Biochemist: The target is bacterial NADH:ubiquinone oxidoreductase, Na, possibly just one domain of it: MQHKFLKYLLGWTLFCSSLSTWAFQAQQLVNDARSQIGKTLYYDPSYTKLSYPLGDVEISKGVCTDVVVRALRVQGIDLQQKIHEDMQKNFSAYPKKWGLKSTDKNIDHRRVPNIMTYFKRQGYQVNDQNYKAGDIVTWDLGQGLSHIGVISNKTTLIGQTPLVIHNIGRGTQENDLLYQYKITGHYRLPTHLGK

The starting nanobody, numbered sequentially along its chain, is: QVQLQESGGGLVQAGGSLRLSCAAAGRSLSDYGTGWFRQAPGKEREFVGTMVRGRGATYYADSVKGRFIISRDNAKNTVYLQMNSLKPEDTAVYYCAADKWPYIRLTKPDYWGQGTQVTVSS

Co-folded model of the target and the binder:
Amino acid sequence: MQHKFLKYLLGWTLFCSSLSTWAFQAQQLVNDARSQIGKTLYYDPSYTKLSYPLGDVEISKGVCTDVVVRALRVQGIDLQQKIHEDMQKNFSAYPKKWGLKSTDKNIDHRRVPNIMTYFKRQGYQVNDQNYKAGDIVTWDLGQGLSHIGVISNKTTLIGQTPLVIHNIGRGTQENDLLYQYKITGHYRLPTHLGK
Amino acid sequence: QVQLQESGGGLVQAGGSLRLSCAAAGRSLSDYGTGWFRQAPGKEREFVGTMVRGRGATYYADSVKGRFIISRDNAKNTVYLQMNSLKPEDTAVYYCAADKWPYIRLTKPDYWGQGTQVTVSS
Repeated sequence: MQHKFLKYLLGWTLFCSSLSTWAFQAQQLVNDARSQIGKTLYYDPSYTKLSYPLGDVEISKGVCTDVVVRALRVQGIDLQQKIHEDMQKNFSAYPKKWGLKSTDKNIDHRRVPNIMTYFKRQGYQVNDQNYKAGDIVTWDLGQGLSHIGVISNKTTLIGQTPLVIHNIGRGTQENDLLYQYKITGHYRLPTHLGK
Repeated sequence: QVQLQESGGGLVQAGGSLRLSCAAAGRSLSDYGTGWFRQAPGKEREFVGTMVRGRGATYYADSVKGRFIISRDNAKNTVYLQMNSLKPEDTAVYYCAADKWPYIRLTKPDYWGQGTQVTVSS
């Protein structure tokens, strides 16, 4: 009986320390894509020689893929590096739309079909039409043009359609795009990514 | 405004190790992308590595990957570069940099330190 007094002090040490959650990381991907609004002002498809890793053009410019590439880099995922390395080992698995016979680390990660192939190879493809914030979606714009964007946590006022954060020609914007073109891919990065 | 000061440079034999420090004043480095560049005599300044703000993901130039390690001590407001297996070609002035972007932008980081000399003898 006499030595039971110390047991009351151990019952409520809450050590719910900082939880690194992927719900936070999915919201962080949305936030990092949204942070490009007002900074990426132009669409510029010009071929540019890039540094490696972390090769990029001036932040004021980009193509549609750069919204996703830039946002994922904050998550520790450099698609320039990831796609280059995967294509070096698996070149025949990637689209041959541009007639290339070897990798080009200046542009391979800036092509929507290559990103789609990489995400499918990693098992990130989603086979339903339940679009969640932080999902990545691709479209066919017609005439051989592909598009890509990040599903927002914001929706239209009517119909509650998720907005898309993307650059389709006028810099990075957040607007109602999801059902405006044919959807060609839907991807979700898992909570516990391999580096 | 953040002010950056490198230290820990010096002379080291090939195969040796050296740890550089970059202390910041003015603002917490936890709010910045941070990183390291180097410039050898007669060469352009080159990217060495960066640490993303927040969760601290790291990226390295291929020439140093696996040999150099960036770390951060938020209590001391300091970023480190641990350099292992040093080679004569690592001889350079090493610069700390910080960027308001979550990681160092390779074209134009916002803030620079003064530099510290590292010399690797063969």

Structural biologist: Nothing here is measured in a lab; every structure and effect is a computed prediction.

Biochemist: What does L106P do in the binder's CDR3?

Structural biologist: It is predicted to be beneficial. Leu106 lies against target Leu54, and proline keeps that contact while adding target Ser51. Its ring restricts the backbone, which may steady the loop. This design becomes the template.

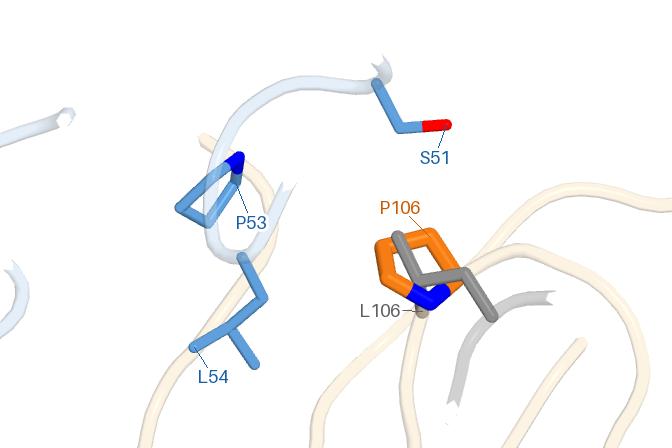
L106P beside target Ser51, Pro53 and Leu54, with the old side chain gray, the new one orange and target residues blue. These views use one predicted model apiece and draw its polar contacts as dashes; the discussion ignores those that don't recur across predictions.

Biochemist: And Y59V in CDR2 together with I104V in CDR3?

Structural biologist: The pair ranks better and joins the template. Tyr59 touches target Leu54, Arg73, Gly76 and Asp78 and hydrogen-bonds to the target backbone. Valine gives up those bonds for a compact fit against Pro53, Leu54 and Gly76. Position 104 only grazes Leu54 either way. Elsewhere, binder Tyr60 gains a backbone hydrogen bond to target Gln81, and binder Asp62 packs and hydrogen-bonds with target Tyr52. The smaller valine may let the framework settle closer, but neither replacement can be credited alone.

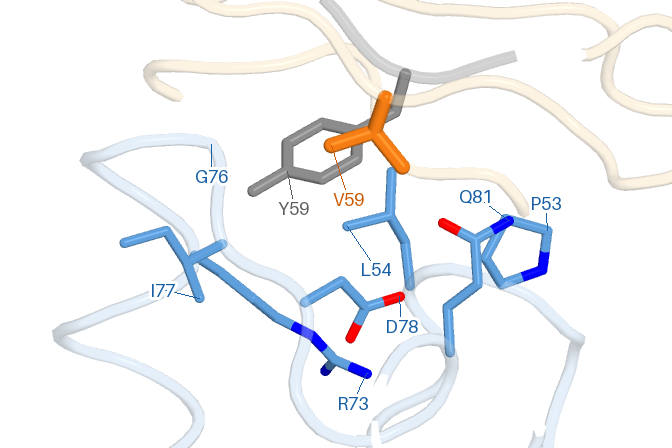
Y59V with target Pro53, Leu54, Arg73, Gly76, Asp78 and Gln81.

Biochemist: What about V59A at that same CDR2 position?

Structural biologist: The design is far less likely to bind, by the model. Alanine holds no lasting contact with the target, presumably being too short to cover Pro53, Leu54 and Gly76 as valine does. Val59 stays.

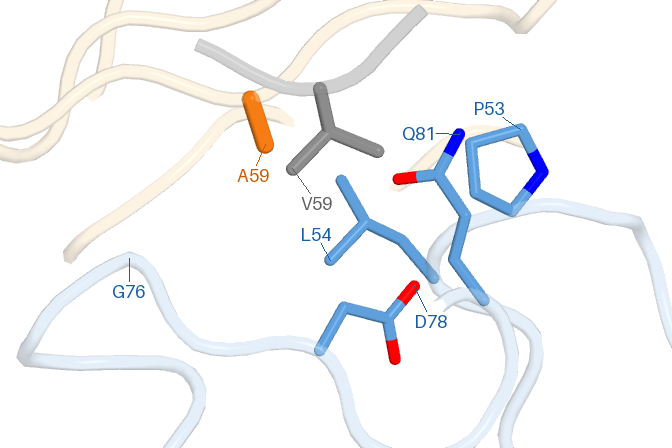
V59A near target Pro53, Leu54 and Gly76.

Biochemist: How does P106L, restoring the original leucine, compare?

Structural biologist: It ranks worse, so the template keeps proline. Both residues touch target Ser51 and Leu54 here, so the contacts don't explain the difference. Proline's effect on loop shape is a plausible reason.

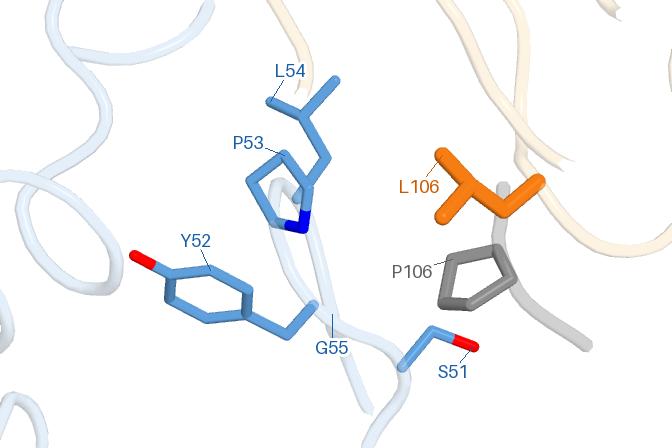
P106L alongside target Ser51, Pro53 and Leu54.

Biochemist: What happens with Y103F in CDR3?

Structural biologist: That is predicted to be neutral. Phenylalanine rests against target Leu54 and Arg73 just as tyrosine does, suggesting that the ring makes the contact and the hydroxyl is dispensable. The template retains tyrosine.

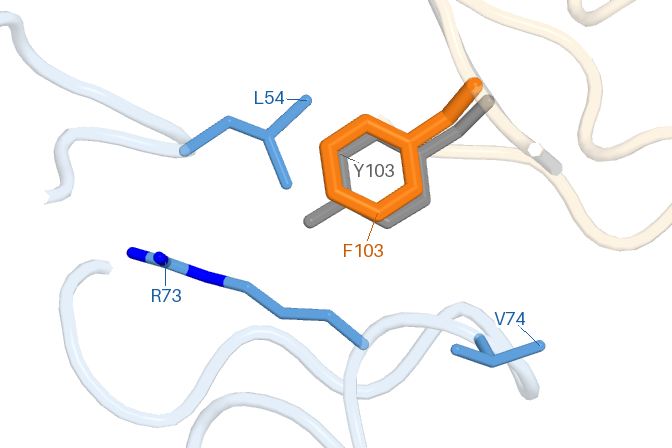
Y103F with target Leu54, Arg73 and Val74.

Biochemist: Suppose A57T in CDR2 is combined with P102M in CDR3.

Structural biologist: Together they are predicted to weaken binding greatly, and neither is kept. Ala57 only brushes target Gln75 and Gly76, whereas threonine hydrogen-bonds to their backbone and packs against Gln75. Met102 meets target Val74, as proline does. These contacts don't account for the drop; losing proline's rigidity or adding methionine's length might.

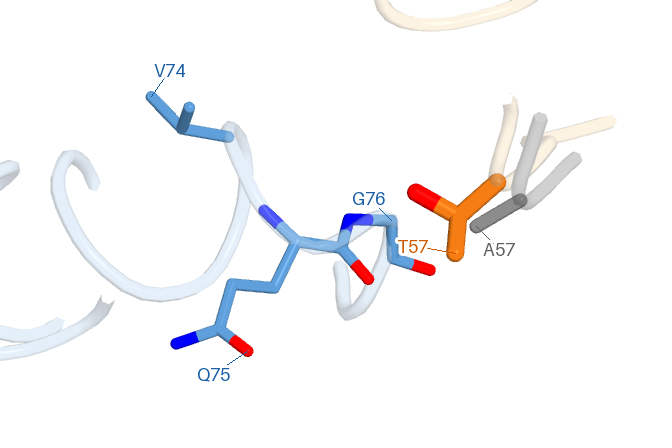
A57T next to target Val74, Gln75 and Gly76.

Biochemist: How about P102Y with Y103E, both in CDR3?

Structural biologist: This ranks far worse and is set aside. The model cannot place the binder reliably, so the new contacts are unknown. In the template, these positions cover target Val74, Leu54 and Arg73. A bulky ring at 102 could crowd that surface, and a charge at 103 could suit Leu54 poorly.

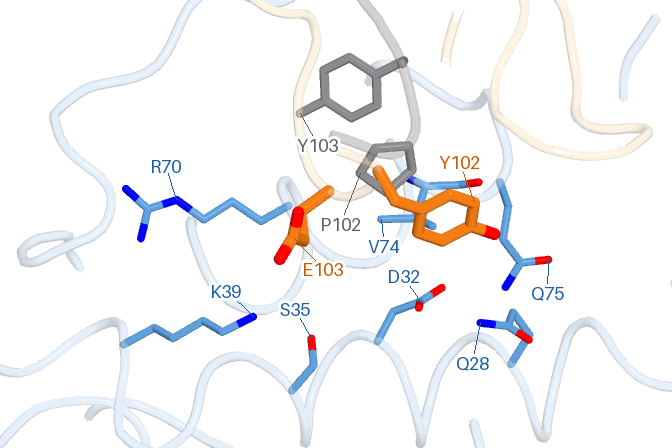
Y103E and P102Y laid onto the template's pose, with target Arg70, Val74 and Gln75 among the residues drawn.

Biochemist: And T50V in CDR2 with P106T in CDR3?

Structural biologist: They are predicted to destabilize the complex severely, so the template stands. Val50 packs against target Leu54, which Thr50 hardly reaches. Thr106 hydrogen-bonds to target Ser51 but loses proline's packing on Ser51 and Leu54. Binder Asp62 also loses its hold on target Tyr52. The new contacts apparently don't make up for those losses.

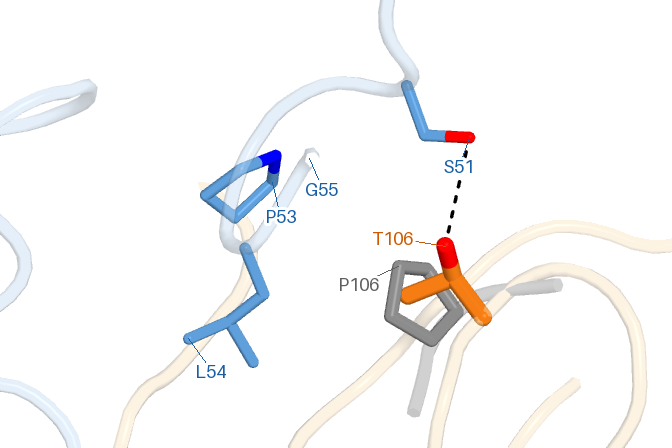
P106T beside target Ser51, Pro53 and Leu54.

Biochemist: What does T50V do by itself?

Structural biologist: It is predicted to be deleterious, though less so than the pair, and is dropped. Valine again meets target Leu54, and binder Arg55 gains contact with target Trp22. However, binder Val59 comes off target Pro53, and binder Asp62 stops packing against target Tyr52. Exchanging a hydroxyl for a methyl may shift how the whole binder sits.

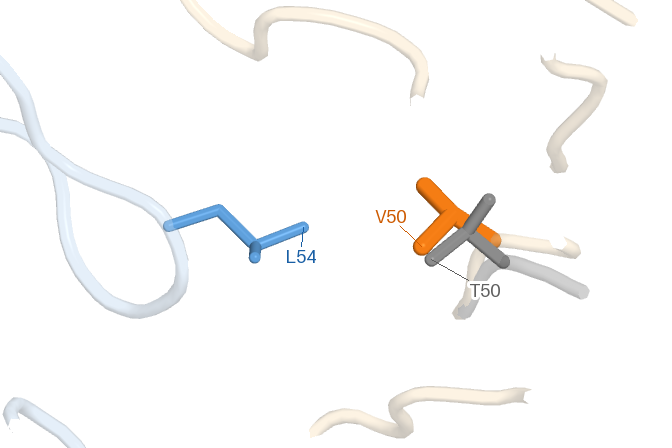
T50V and target Leu54.

Biochemist: What if A57T is paired with T107D in CDR3?

Structural biologist: The ranking is about the same, leaving the template unchanged. Thr57 touches target Trp22 and hydrogen-bonds to the Gln75 backbone. Asp107 hydrogen-bonds to target Ser51, which Thr107 only skims. Such bonds may gain little because they replace bonds to water. Threonine's tolerance here also casts suspicion on P102M in the earlier pair, without isolating it.

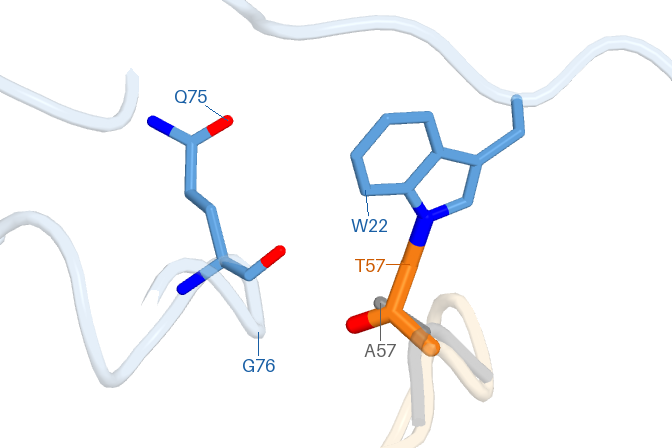
A57T with target Trp22, Gln75 and Gly76.

Biochemist: How do A57P and V59S fare together in CDR2?

Structural biologist: They rank far worse and are not adopted. Pro57 makes more contact than alanine, lying against target Trp22, Gln75 and Gly76. Ser59, however, leaves target Pro53 and Leu54 and scarcely meets Gly76. That echoes V59A and suggests 59 needs nonpolar bulk, although proline may also strain the loop.

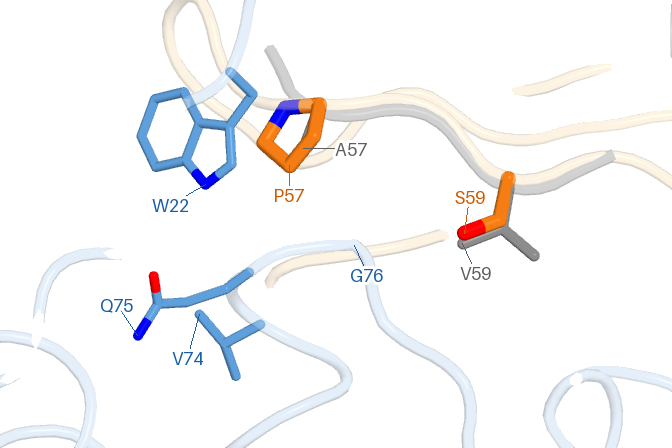
V59S and A57P near target Trp22, Gln75 and Gly76, with the old binder laid onto the new pose.

Biochemist: What about A57G alone?

Structural biologist: No real change is predicted, and alanine stays. Either residue merely grazes target Gln75 and Gly76, so the methyl seems to contribute little. Binder Val59 picks up contact with target Asp78, to no evident benefit.

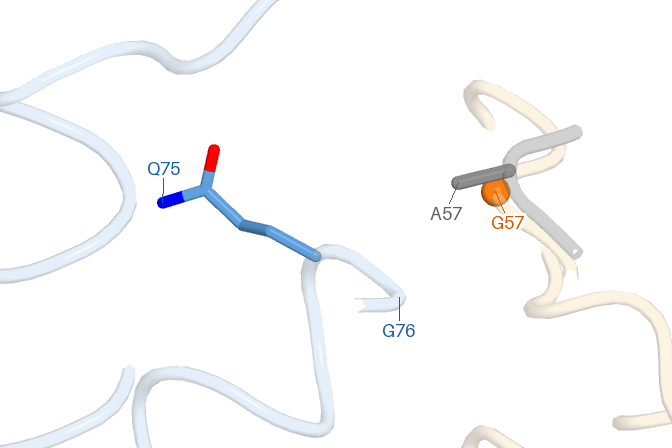
A57G beside target Gln75 and Gly76.

Biochemist: And S28T, over in CDR1?

Structural biologist: It is predicted to be neutral and isn't carried forward. Neither serine nor threonine makes steady contact with the target, so the extra methyl probably has nothing to act on.

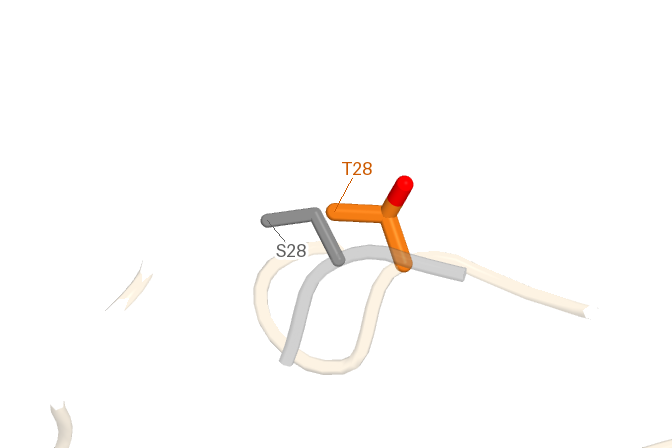
S28T, with no target residue close enough to draw.

Biochemist: What is the effect of R55Y in CDR2?

Structural biologist: It is predicted to weaken binding. Arg55 lies along target Gln25 and hydrogen-bonds to target Gln75. Tyrosine trades both for contact with target Trp22. Arginine's long, flexible chain and hydrogen-bond donors seem better suited to these glutamines, and the template keeps it.

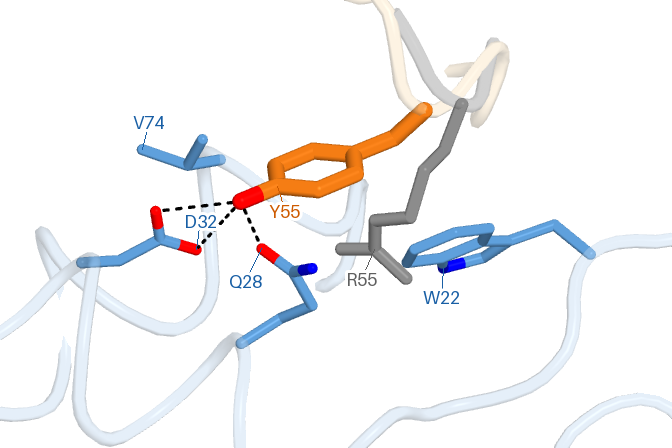
R55Y with target Trp22, Gln28, Asp32 and Val74, the old binder laid onto the new pose.

Biochemist: How does Y103D with P106A turn out in CDR3?

Structural biologist: That design is much less likely to bind, by the model, and is discarded. No dependable binding arrangement emerges. In the template, Tyr103 and Pro106 both cover target Leu54, so a short acid and a small alanine probably leave it poorly covered. Their separate shares are unknown.

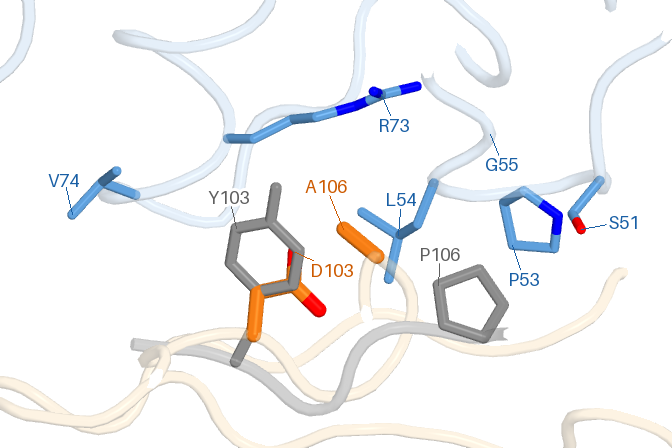
P106A and Y103D laid onto the template's pose, near target Ser51, Leu54, Arg73 and Val74.

Biochemist: What about R55M and A57E in CDR2?

Structural biologist: The pair is predicted to be strongly deleterious, so the template holds. Met55 lacks arginine's hydrogen bond to target Gln75 and only brushes target Ala23 and Gln25. Glu57 reaches further than alanine, packing against Gln75 and forming a salt bridge with target Lys195. That bridge, at the presumably mobile end of the chain, may be worth little. Losing arginine could explain part of the drop, as with R55Y, but glutamate may contribute too.

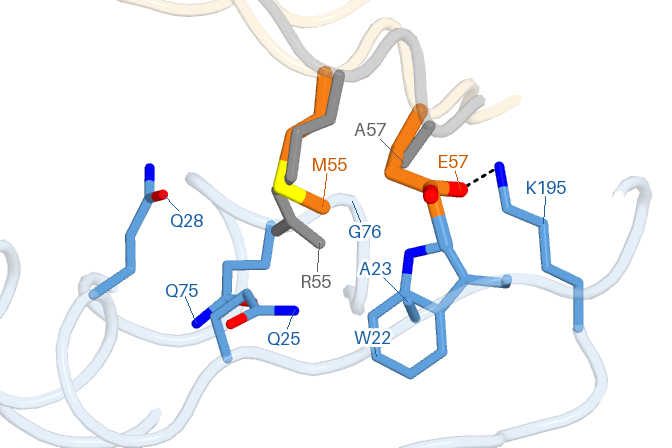
R55M and A57E with target Ala23, Gln25, Gln75 and Lys195.

Biochemist: And V59I in CDR2 with P102V in CDR3?

Structural biologist: They rank about level with the template and aren't taken up. Ile59 keeps target Leu54 and Gly76, exchanging Pro53 for Asp78. Val102 touches target Val74 more lightly than proline, while binder Ala57 gains packing against target Gln75. Both replacements are compact and nonpolar, which may be why they are tolerated, though opposing effects could cancel.

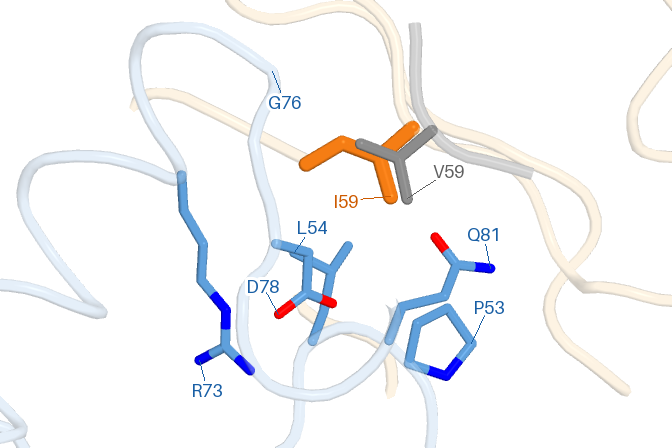
V59I among target Pro53, Leu54, Gly76 and Asp78.

Biochemist: Which design is best overall?

Structural biologist: The template carrying L106P, Y59V and I104V. It ranks far better than the start, and its interface is confidently predicted. Its sequence is: QVQLQESGGGLVQAGGSLRLSCAAAGRSLSDYGTGWFRQAPGKEREFVGTMVRGRGATVYADSVKGRFIISRDNAKNTVYLQMNSLKPEDTAVYYCAADKWPYVRPTKPDYWGQGTQVTVSS

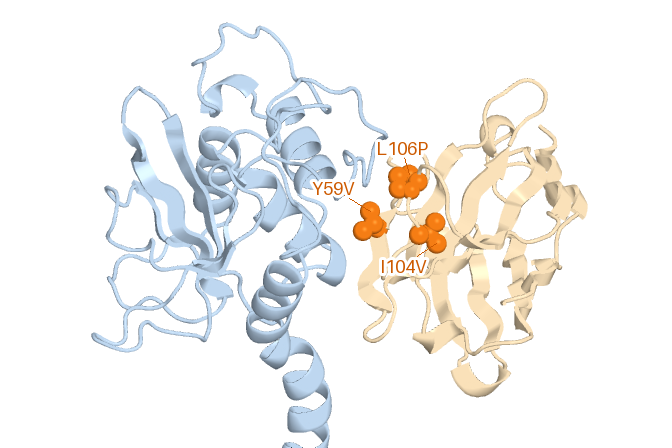
The whole final complex, with the target pale blue, the binder pale orange and side chains that differ from the start as orange spheres.

Biochemist: So what does this target want from a binder?

Structural biologist: The predictions favor nonpolar cover for the target loop around Pro53 and Leu54, supplied by binder Phe47, Val59, Tyr103 and Pro106. They favor a branched aliphatic side chain at 59, an aromatic ring at 103 and proline at 106. Binder Val52 and a compact residue at 102 meet target Val74, and binder Trp101 meets target Ile59.

Around that center, binder Arg55 is preferred for target Gln25 and Gln75. The framework helps too: the Tyr60 backbone hydrogen-bonds to target Gln81, Asp62 to target Tyr52 and Gln81, and Lys65 forms a salt bridge with target Glu85, though Asp62 sits near that like charge.

The predictions argue against shrinking 59 to alanine, putting valine at 50, or replacing Arg55 or Pro106. Serine at 59, acids at 103 and large residues at 102 also look risky, though they appear only in pairs. Extra hydrogen bonds or salt bridges at the rim bring no evident gain, so the packing around Leu54 comes first.